The surface this binder covers is a mostly helical patch on a guanylate cyclase from Entelegynae, a group of spiders. Hydrophobic side chains fill its middle, and charged ones, many of them arginines, line its edges. The binder is an 80-residue minibinder that lays two helices across the patch.

The target sequence, possibly a single domain of the enzyme: MEQKLLWRAPELLRDPNAPPAGTQKGDVYSFGIILYEIIARSGPFGQIDKTPSEIIKCVMRRDRNPPFRPQVSKLEDAFDCIIDCMQECWAEEPEDRSDFKTIRTKLRPMRKGM

The starting binder: SDDDYILIKLILYAMKRAKSGGESYEHVFRILKIVFKVFGLDEVSDEEIDEIVRAVLSDDPDEVLKFVFSILKKYRRENQ

All structures here are models, and every verdict on binding is a prediction drawn from them, with nothing measured.

At the start, the binder's first helix sets D2 and D3 against the target's arginines, and its I6, L10 and Y13 against hydrophobic residues. The second helix gathers I34, V35 and V38 around target F31. Each mutant is built on, and compared with, the best design so far, which we call the template. Substitutions are always in the binder.

Problem: Will A to V at position 14, R to Y at 17 and E to D at 26 let the binder engage the target more strongly?

Solution: Yes, the prediction is stronger engagement. R17 gives up a salt bridge with target E37, but the tyrosine hydrogen-bonds to that same glutamate and lays its ring against target I38 and R41. V14 also reaches I38, which the alanine did not, while position 26 stays out of contact. Better coverage of I38 may explain the gain. This mutant becomes the template.

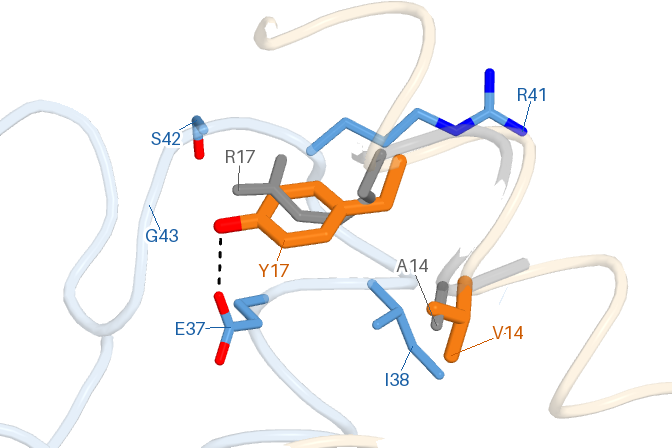
R to Y at 17 and A to V at 14 near target E37, I38 and R41, with old side chains gray, new ones orange and target residues blue. Throughout, dashed lines are the polar contacts of just the one model drawn; only those that persist from model to model count as bonds in the text.

Problem: Is there any binding benefit from I to V at position 6, K to Q at 9 and H to I at 27?

Solution: None, the set is a predicted liability. I6 touches target L107, R108, M110 and R111, whereas the shorter valine keeps only L107. Q9 loses the lysine's hydrogen bonds to the backbone of target M110 and M114, and I27 gives up the histidine's hold on target W7 and E37. Any of these losses could matter.

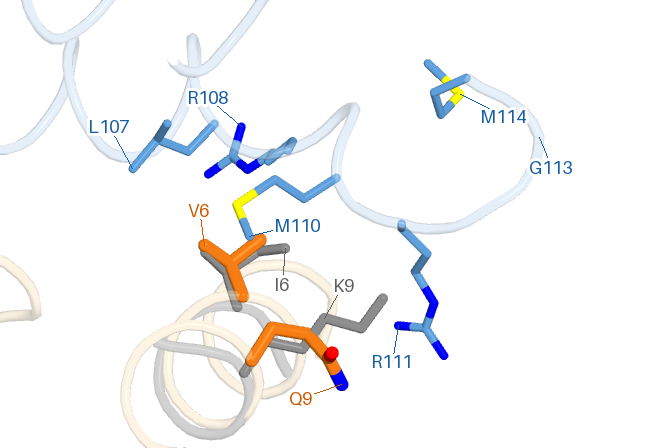
I to V at 6 and K to Q at 9, beside target L107, R108, M110 and M114.

Problem: Do S to E at position 20 and R to F at 30 make the binder–target association less stable?

Solution: No, the modelled association becomes more stable. S20 only grazes target R41, and the longer, negative glutamate forms a salt bridge with it. R30 sits against target K4, another positive residue. Phenylalanine keeps that contact without the charge and adds target W7 and I34. Both substitutions make chemical sense, and both pass into the new template.

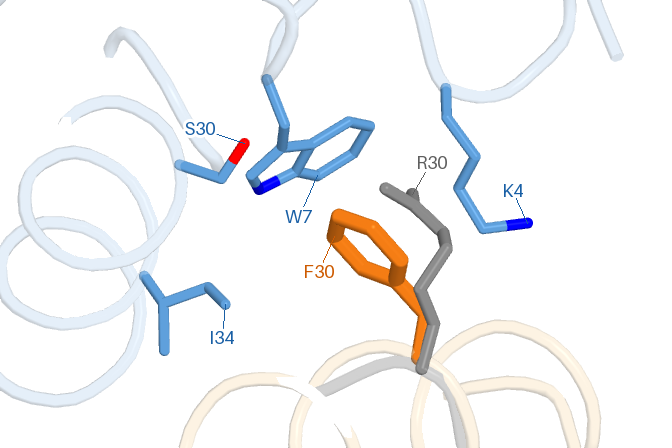
R to F at 30, with target K4, W7 and I34.

Problem: Will K to R at position 9 and H to E at 27 strengthen the binder's grip?

Solution: No, the predicted grip is weaker. Arginine keeps the lysine's charge but loses its hydrogen bond to the backbone of target M110, suggesting that shape matters here too. E27 leaves target W7 and E37 and merely brushes target Q3, perhaps because an acid is unwelcome near E37.

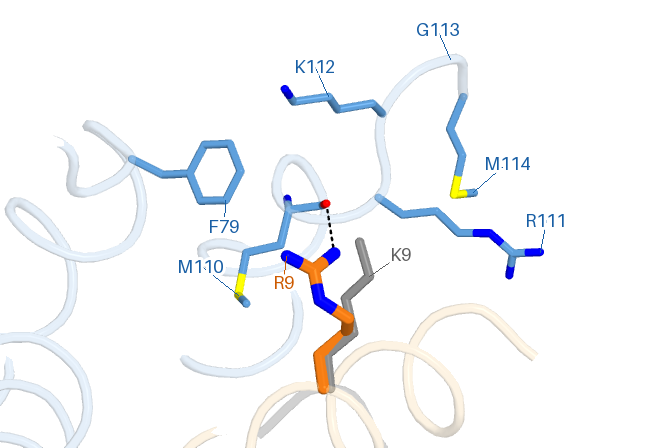
K to R at 9, near target M110 and M114.

Problem: Does binding gain anything from D to E at position 2, I to V at 6, Y to L at 13 and I to P at 31?

Solution: No, predicted binding suffers. E2 keeps the salt bridge with target R111, but V6 loses touch with that residue. L13 retains target I38 while dropping the tyrosine's contacts with target I39 and M114. P31 adds a contact with target W7, though a proline, lacking a backbone amide hydrogen, may strain the second helix.

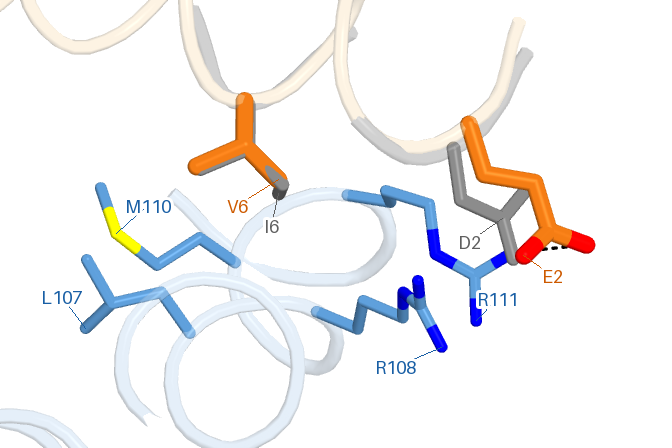
I to V at 6 and D to E at 2, beside target L107, R108, M110 and R111.

Problem: Do I to K at position 31 and F to Y at 39 destabilize the association?

Solution: No, computed stability is about the same. Like the isoleucine, K31 touches target I34, and it adds contact with target W7 and a salt bridge to target E37. Y39 rests on target R104 just as the phenylalanine does. Small losses along the binder's first helix may offset the additions. The template stays as it is.

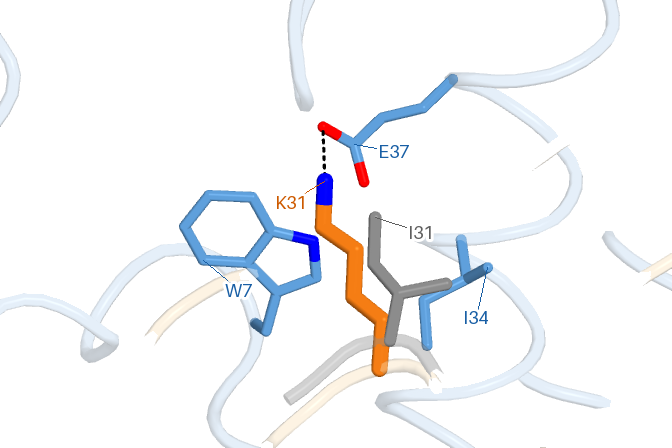
I to K at 31, with target W7, I34 and E37.

Problem: Will D to E at position 2, L to A at 10 and K to I at 37 help the binder engage more strongly?

Solution: No, the prediction is far worse, and the model cannot place the binder reliably. In the template, L10 lies against target F31 and M110, and K37 pairs with target D27. Alanine would leave a hydrophobic gap, and isoleucine cannot form a salt bridge. These seem likelier causes than E2, which preserves the charge facing target R111.

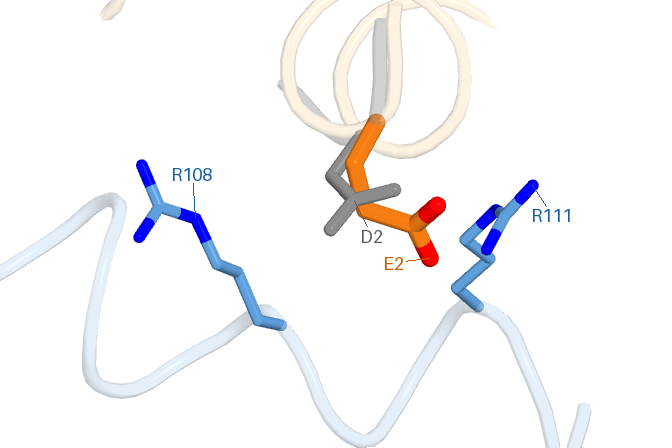
D to E at 2 near target R108 and R111, with the mutant laid onto the template's pose.

Problem: Any binding benefit from D to N at position 2, I to N at 6, Y to H at 13 and K to I at 37?

Solution: None, they are predicted to be a large liability. N2 reduces the salt bridge with target R111 to a hydrogen bond, and I37 loses the one with target D27. Polar N6 bonds to the backbone of target L107 but abandons R108, M110 and R111, while H13 keeps only target I38. Charge pairing and hydrophobic coverage decline together.

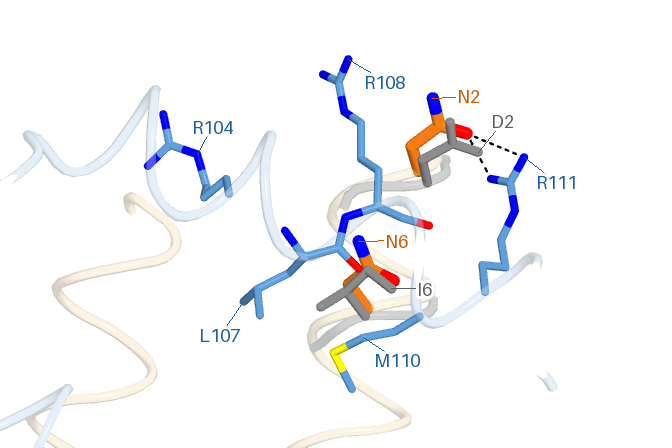
I to N at 6 and D to N at 2, beside target L107, R108, M110 and R111.

Problem: Is the complex less stable with Y to H at position 17 and H to Y at 27?

Solution: Yes, it is expected to be less stable. Y27 preserves the histidine's contacts with target W7 and E37. H17, however, loses the tyrosine's hydrogen bond to E37 and its contact with target I38, and the binder's V14 slips off I38 too. Uncovering that hydrophobic spot may be the cost.

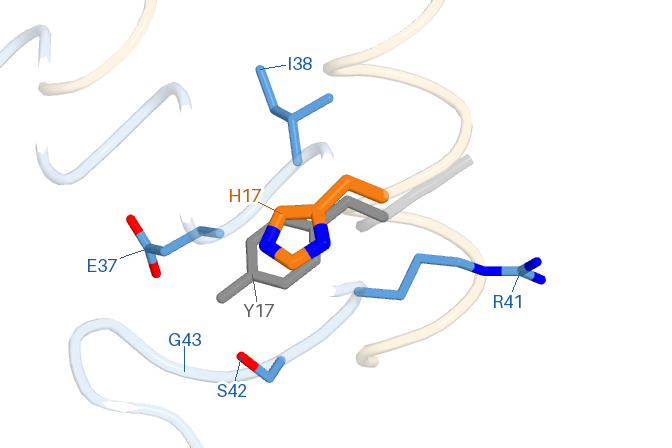
Y to H at 17, with target E37, I38 and R41.

Problem: Will D to E at position 3, F to L at 30 and I to T at 31 tighten binding?

Solution: No, modelled binding weakens. D3 forms salt bridges with target R104 and R108, but the longer glutamate keeps only R104. L30 makes no lasting contact where the phenylalanine spans target K4, W7 and I34, so hydrophobic character alone seems insufficient there. T31 still touches target I34.

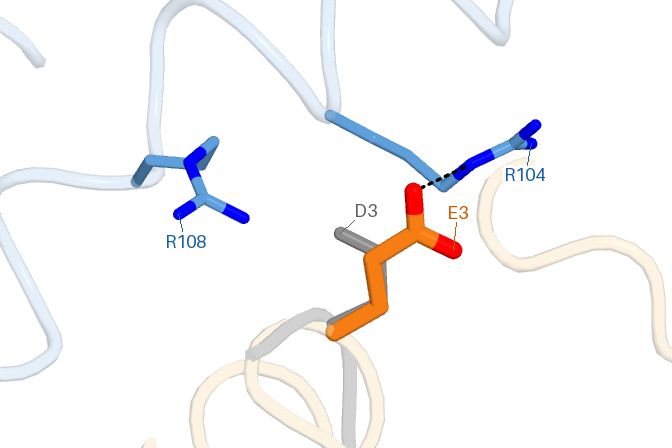
D to E at 3, with target R104 and R108.

Problem: Is there a benefit from E to D at position 20, F to H at 30, V to A at 35 and V to D at 38?

Solution: No, the predicted harm is large, and no trustworthy binding arrangement emerges. In the template, V38 nestles among target F31, F100 and I103, and V35 also leans on F31. Burying an aspartate there while trimming its neighbor is probably costly. The other substitutions also put the contacts with target R41 and W7 at risk.

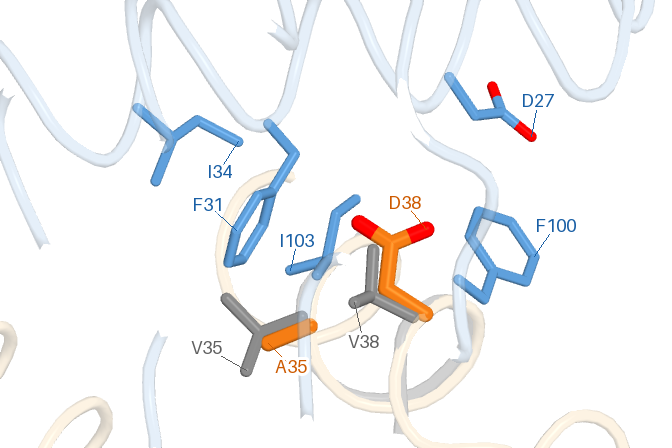
V to D at 38 and V to A at 35 near target F31, F100 and I103, with the mutant superimposed on the template's pose.

Problem: Do D to E at position 2, K to L at 9, Y to E at 13 and F to R at 30 loosen the association?

Solution: Yes, it is predicted to loosen. E2 and E13 gain salt bridges with target R108 and R41 respectively, but E13 leaves the hydrophobic target I38 and I39. L9 cannot make the lysine's hydrogen bond to target M110. R30 drops target W7 and I34 and brings a like charge near target K4. The new charge pairs apparently do not cover these losses.

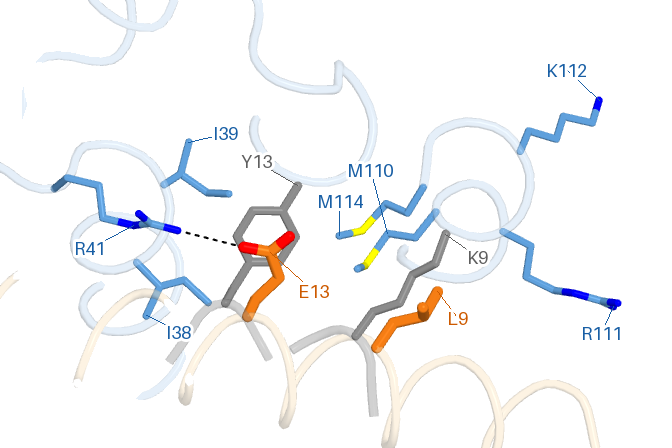
Y to E at 13 and K to L at 9, near target I38, I39, R41 and M110.

Problem: Will the binder hold on more strongly with I to F at position 6, K to Y at 16, E to K at 20 and F to A at 30?

Solution: No, the prediction falls sharply, and the binder's placement becomes uncertain. F6 may be too bulky for the isoleucine's spot between target L107 and R111, and A30 removes the ring beside target W7. Y16 takes one positive charge away from target R41, but K20 puts another where the salt bridge was. The blame cannot be divided.

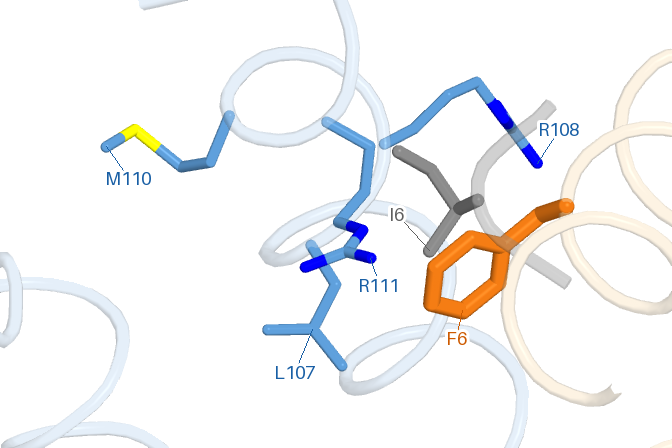
I to F at 6 near target L107, R108, M110 and R111, with the mutant overlaid on the template's pose.

Problem: Any binding benefit from D to E at position 2, Y to M at 13, G to K at 21 and I to K at 31?

Solution: Yes, a predicted benefit. E2 forms salt bridges with both target R108 and R111, and K21 hydrogen-bonds to the backbone of target R41, where glycine makes no steady contact. K31 again reaches target W7 and E37. M13 keeps target I38 but drops I39 and M114, and the binder's V14 loses I38. The added polar contacts may outweigh this, though E2 and K31 have both appeared in mutants that did not improve. All four substitutions join the template.

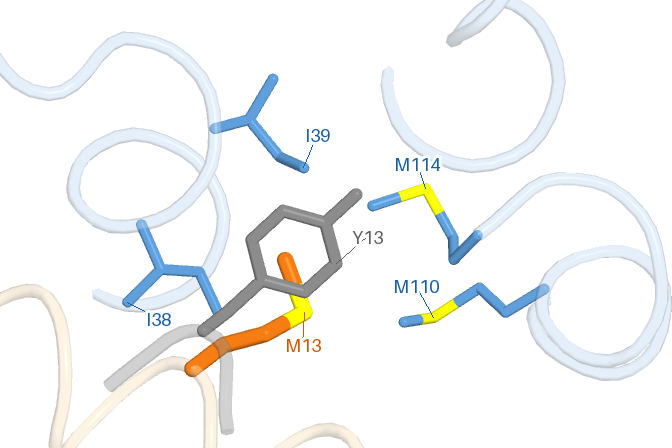
Y to M at 13, with target I38, I39, M110 and M114.

Problem: Do V to I at position 28 and S to T at 45 make the association less stable?

Solution: No, predicted stability barely moves. Position 28 is in the second helix and 45 is in a loop, and neither makes steady contact with the target before or after. The template is kept.

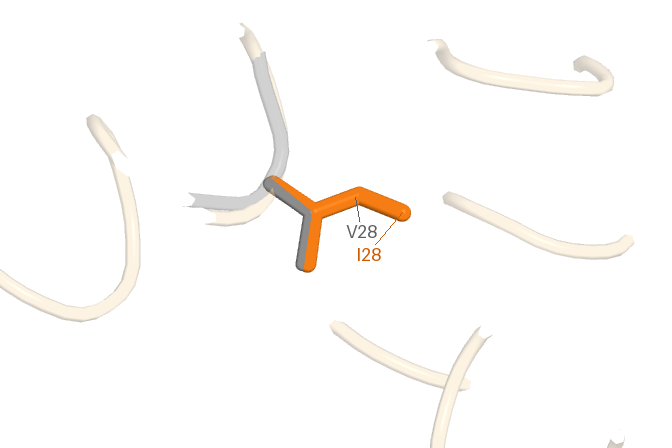
V to I at 28, with no target residue close enough to draw.

Problem: Will Y to Q at position 17 and K to Q at 21 strengthen engagement?

Solution: No, the binder is expected to engage about as strongly. Q17 loses the ring's contact with target I38 but hydrogen-bonds to the backbone of target E37 and S42. Q21 keeps the lysine's bond to the backbone of target R41 and also touches S42. Polar contacts seem able to compensate at this loop, and the template stands.

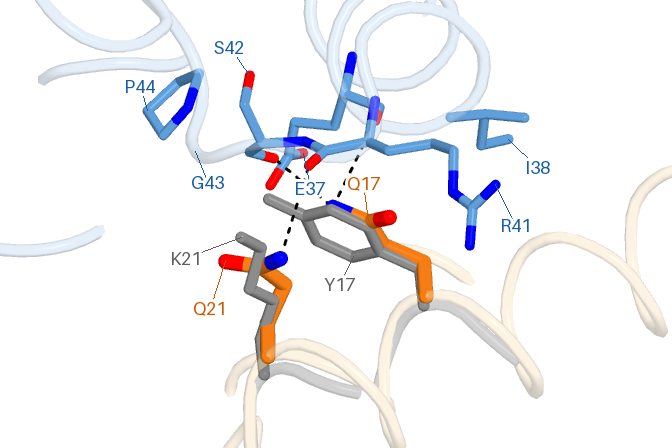
Y to Q at 17 and K to Q at 21, near target E37, R41 and S42.

Problem: Does binding benefit from L to A at position 10, F to L at 30, K to L at 31 and V to W at 38?

Solution: No, the model predicts a severe liability and finds no dependable way to seat the binder. Tryptophan probably overfills the valine's pocket among target F31, F100 and I103, while A10 withdraws support from F31 and M110. L30 removes the ring beside target W7, and L31 cannot pair with target E37.

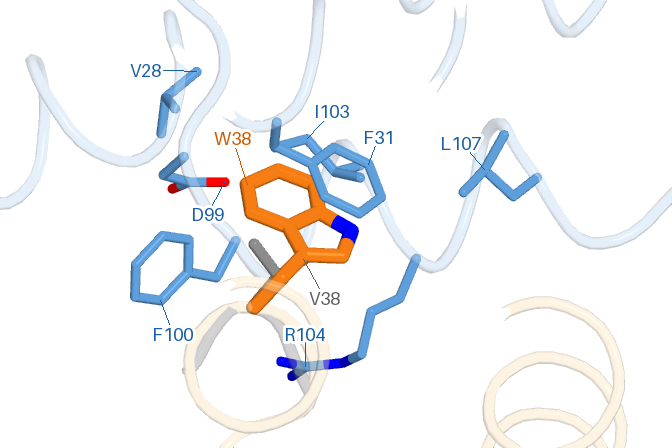
V to W at 38 near target F31, F100 and I103, with the mutant laid onto the template's pose.

The best design overall is the template that combines E2, M13, V14, Y17, E20, K21, D26, F30 and K31. Its interface is modelled with confidence, and it is predicted to bind far better than the starting binder.

Its sequence: SEDDYILIKLILMVMKYAKEKGESYDHVFFKLKIVFKVFGLDEVSDEEIDEIVRAVLSDDPDEVLKFVFSILKKYRRENQ

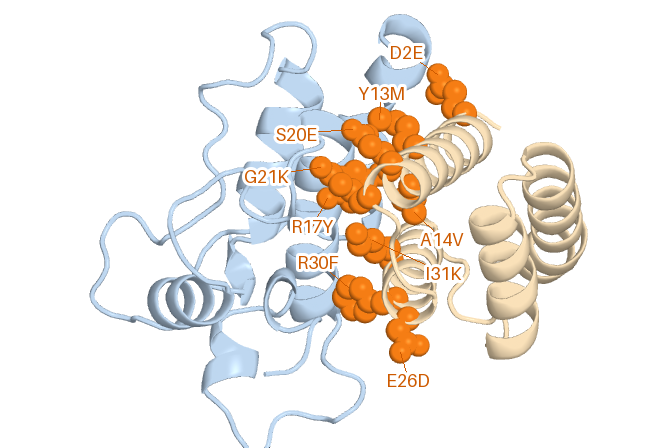
The final complex, with the target pale blue, the binder pale orange and side chains that differ from the start as orange spheres.

So what does this target want? Substitutions came in groups, so lessons about single positions are inferences. The predictions favor a hydrophobic center of binder I6, L10, I34, V35 and V38, covering target F31, F100, I103 and M110. Size appears to matter, since mutants that shrink 6, 10 or 35, enlarge 6 or 38, or put a charge at 38 all fare worse.

Around that center, they favor acids at binder positions 2, 3 and 20, facing the target's arginines, with aspartate at 3. Lysine suits position 9, for the backbone of target M110, and 37, for target D27. Lysine at 31 pairs with target E37, although that does not guarantee a gain. Near target W7, the favored pair is histidine at 27 and phenylalanine at 30. Beside target I38 and the R41 loop, it is methionine at 13, with hydrogen-bonding side chains at 17 and 21: tyrosine and lysine, or two glutamines.

The predictions argue against proline in the second helix, positive charge at 20 or 30, and trading hydrophobic coverage at 13 for a salt bridge.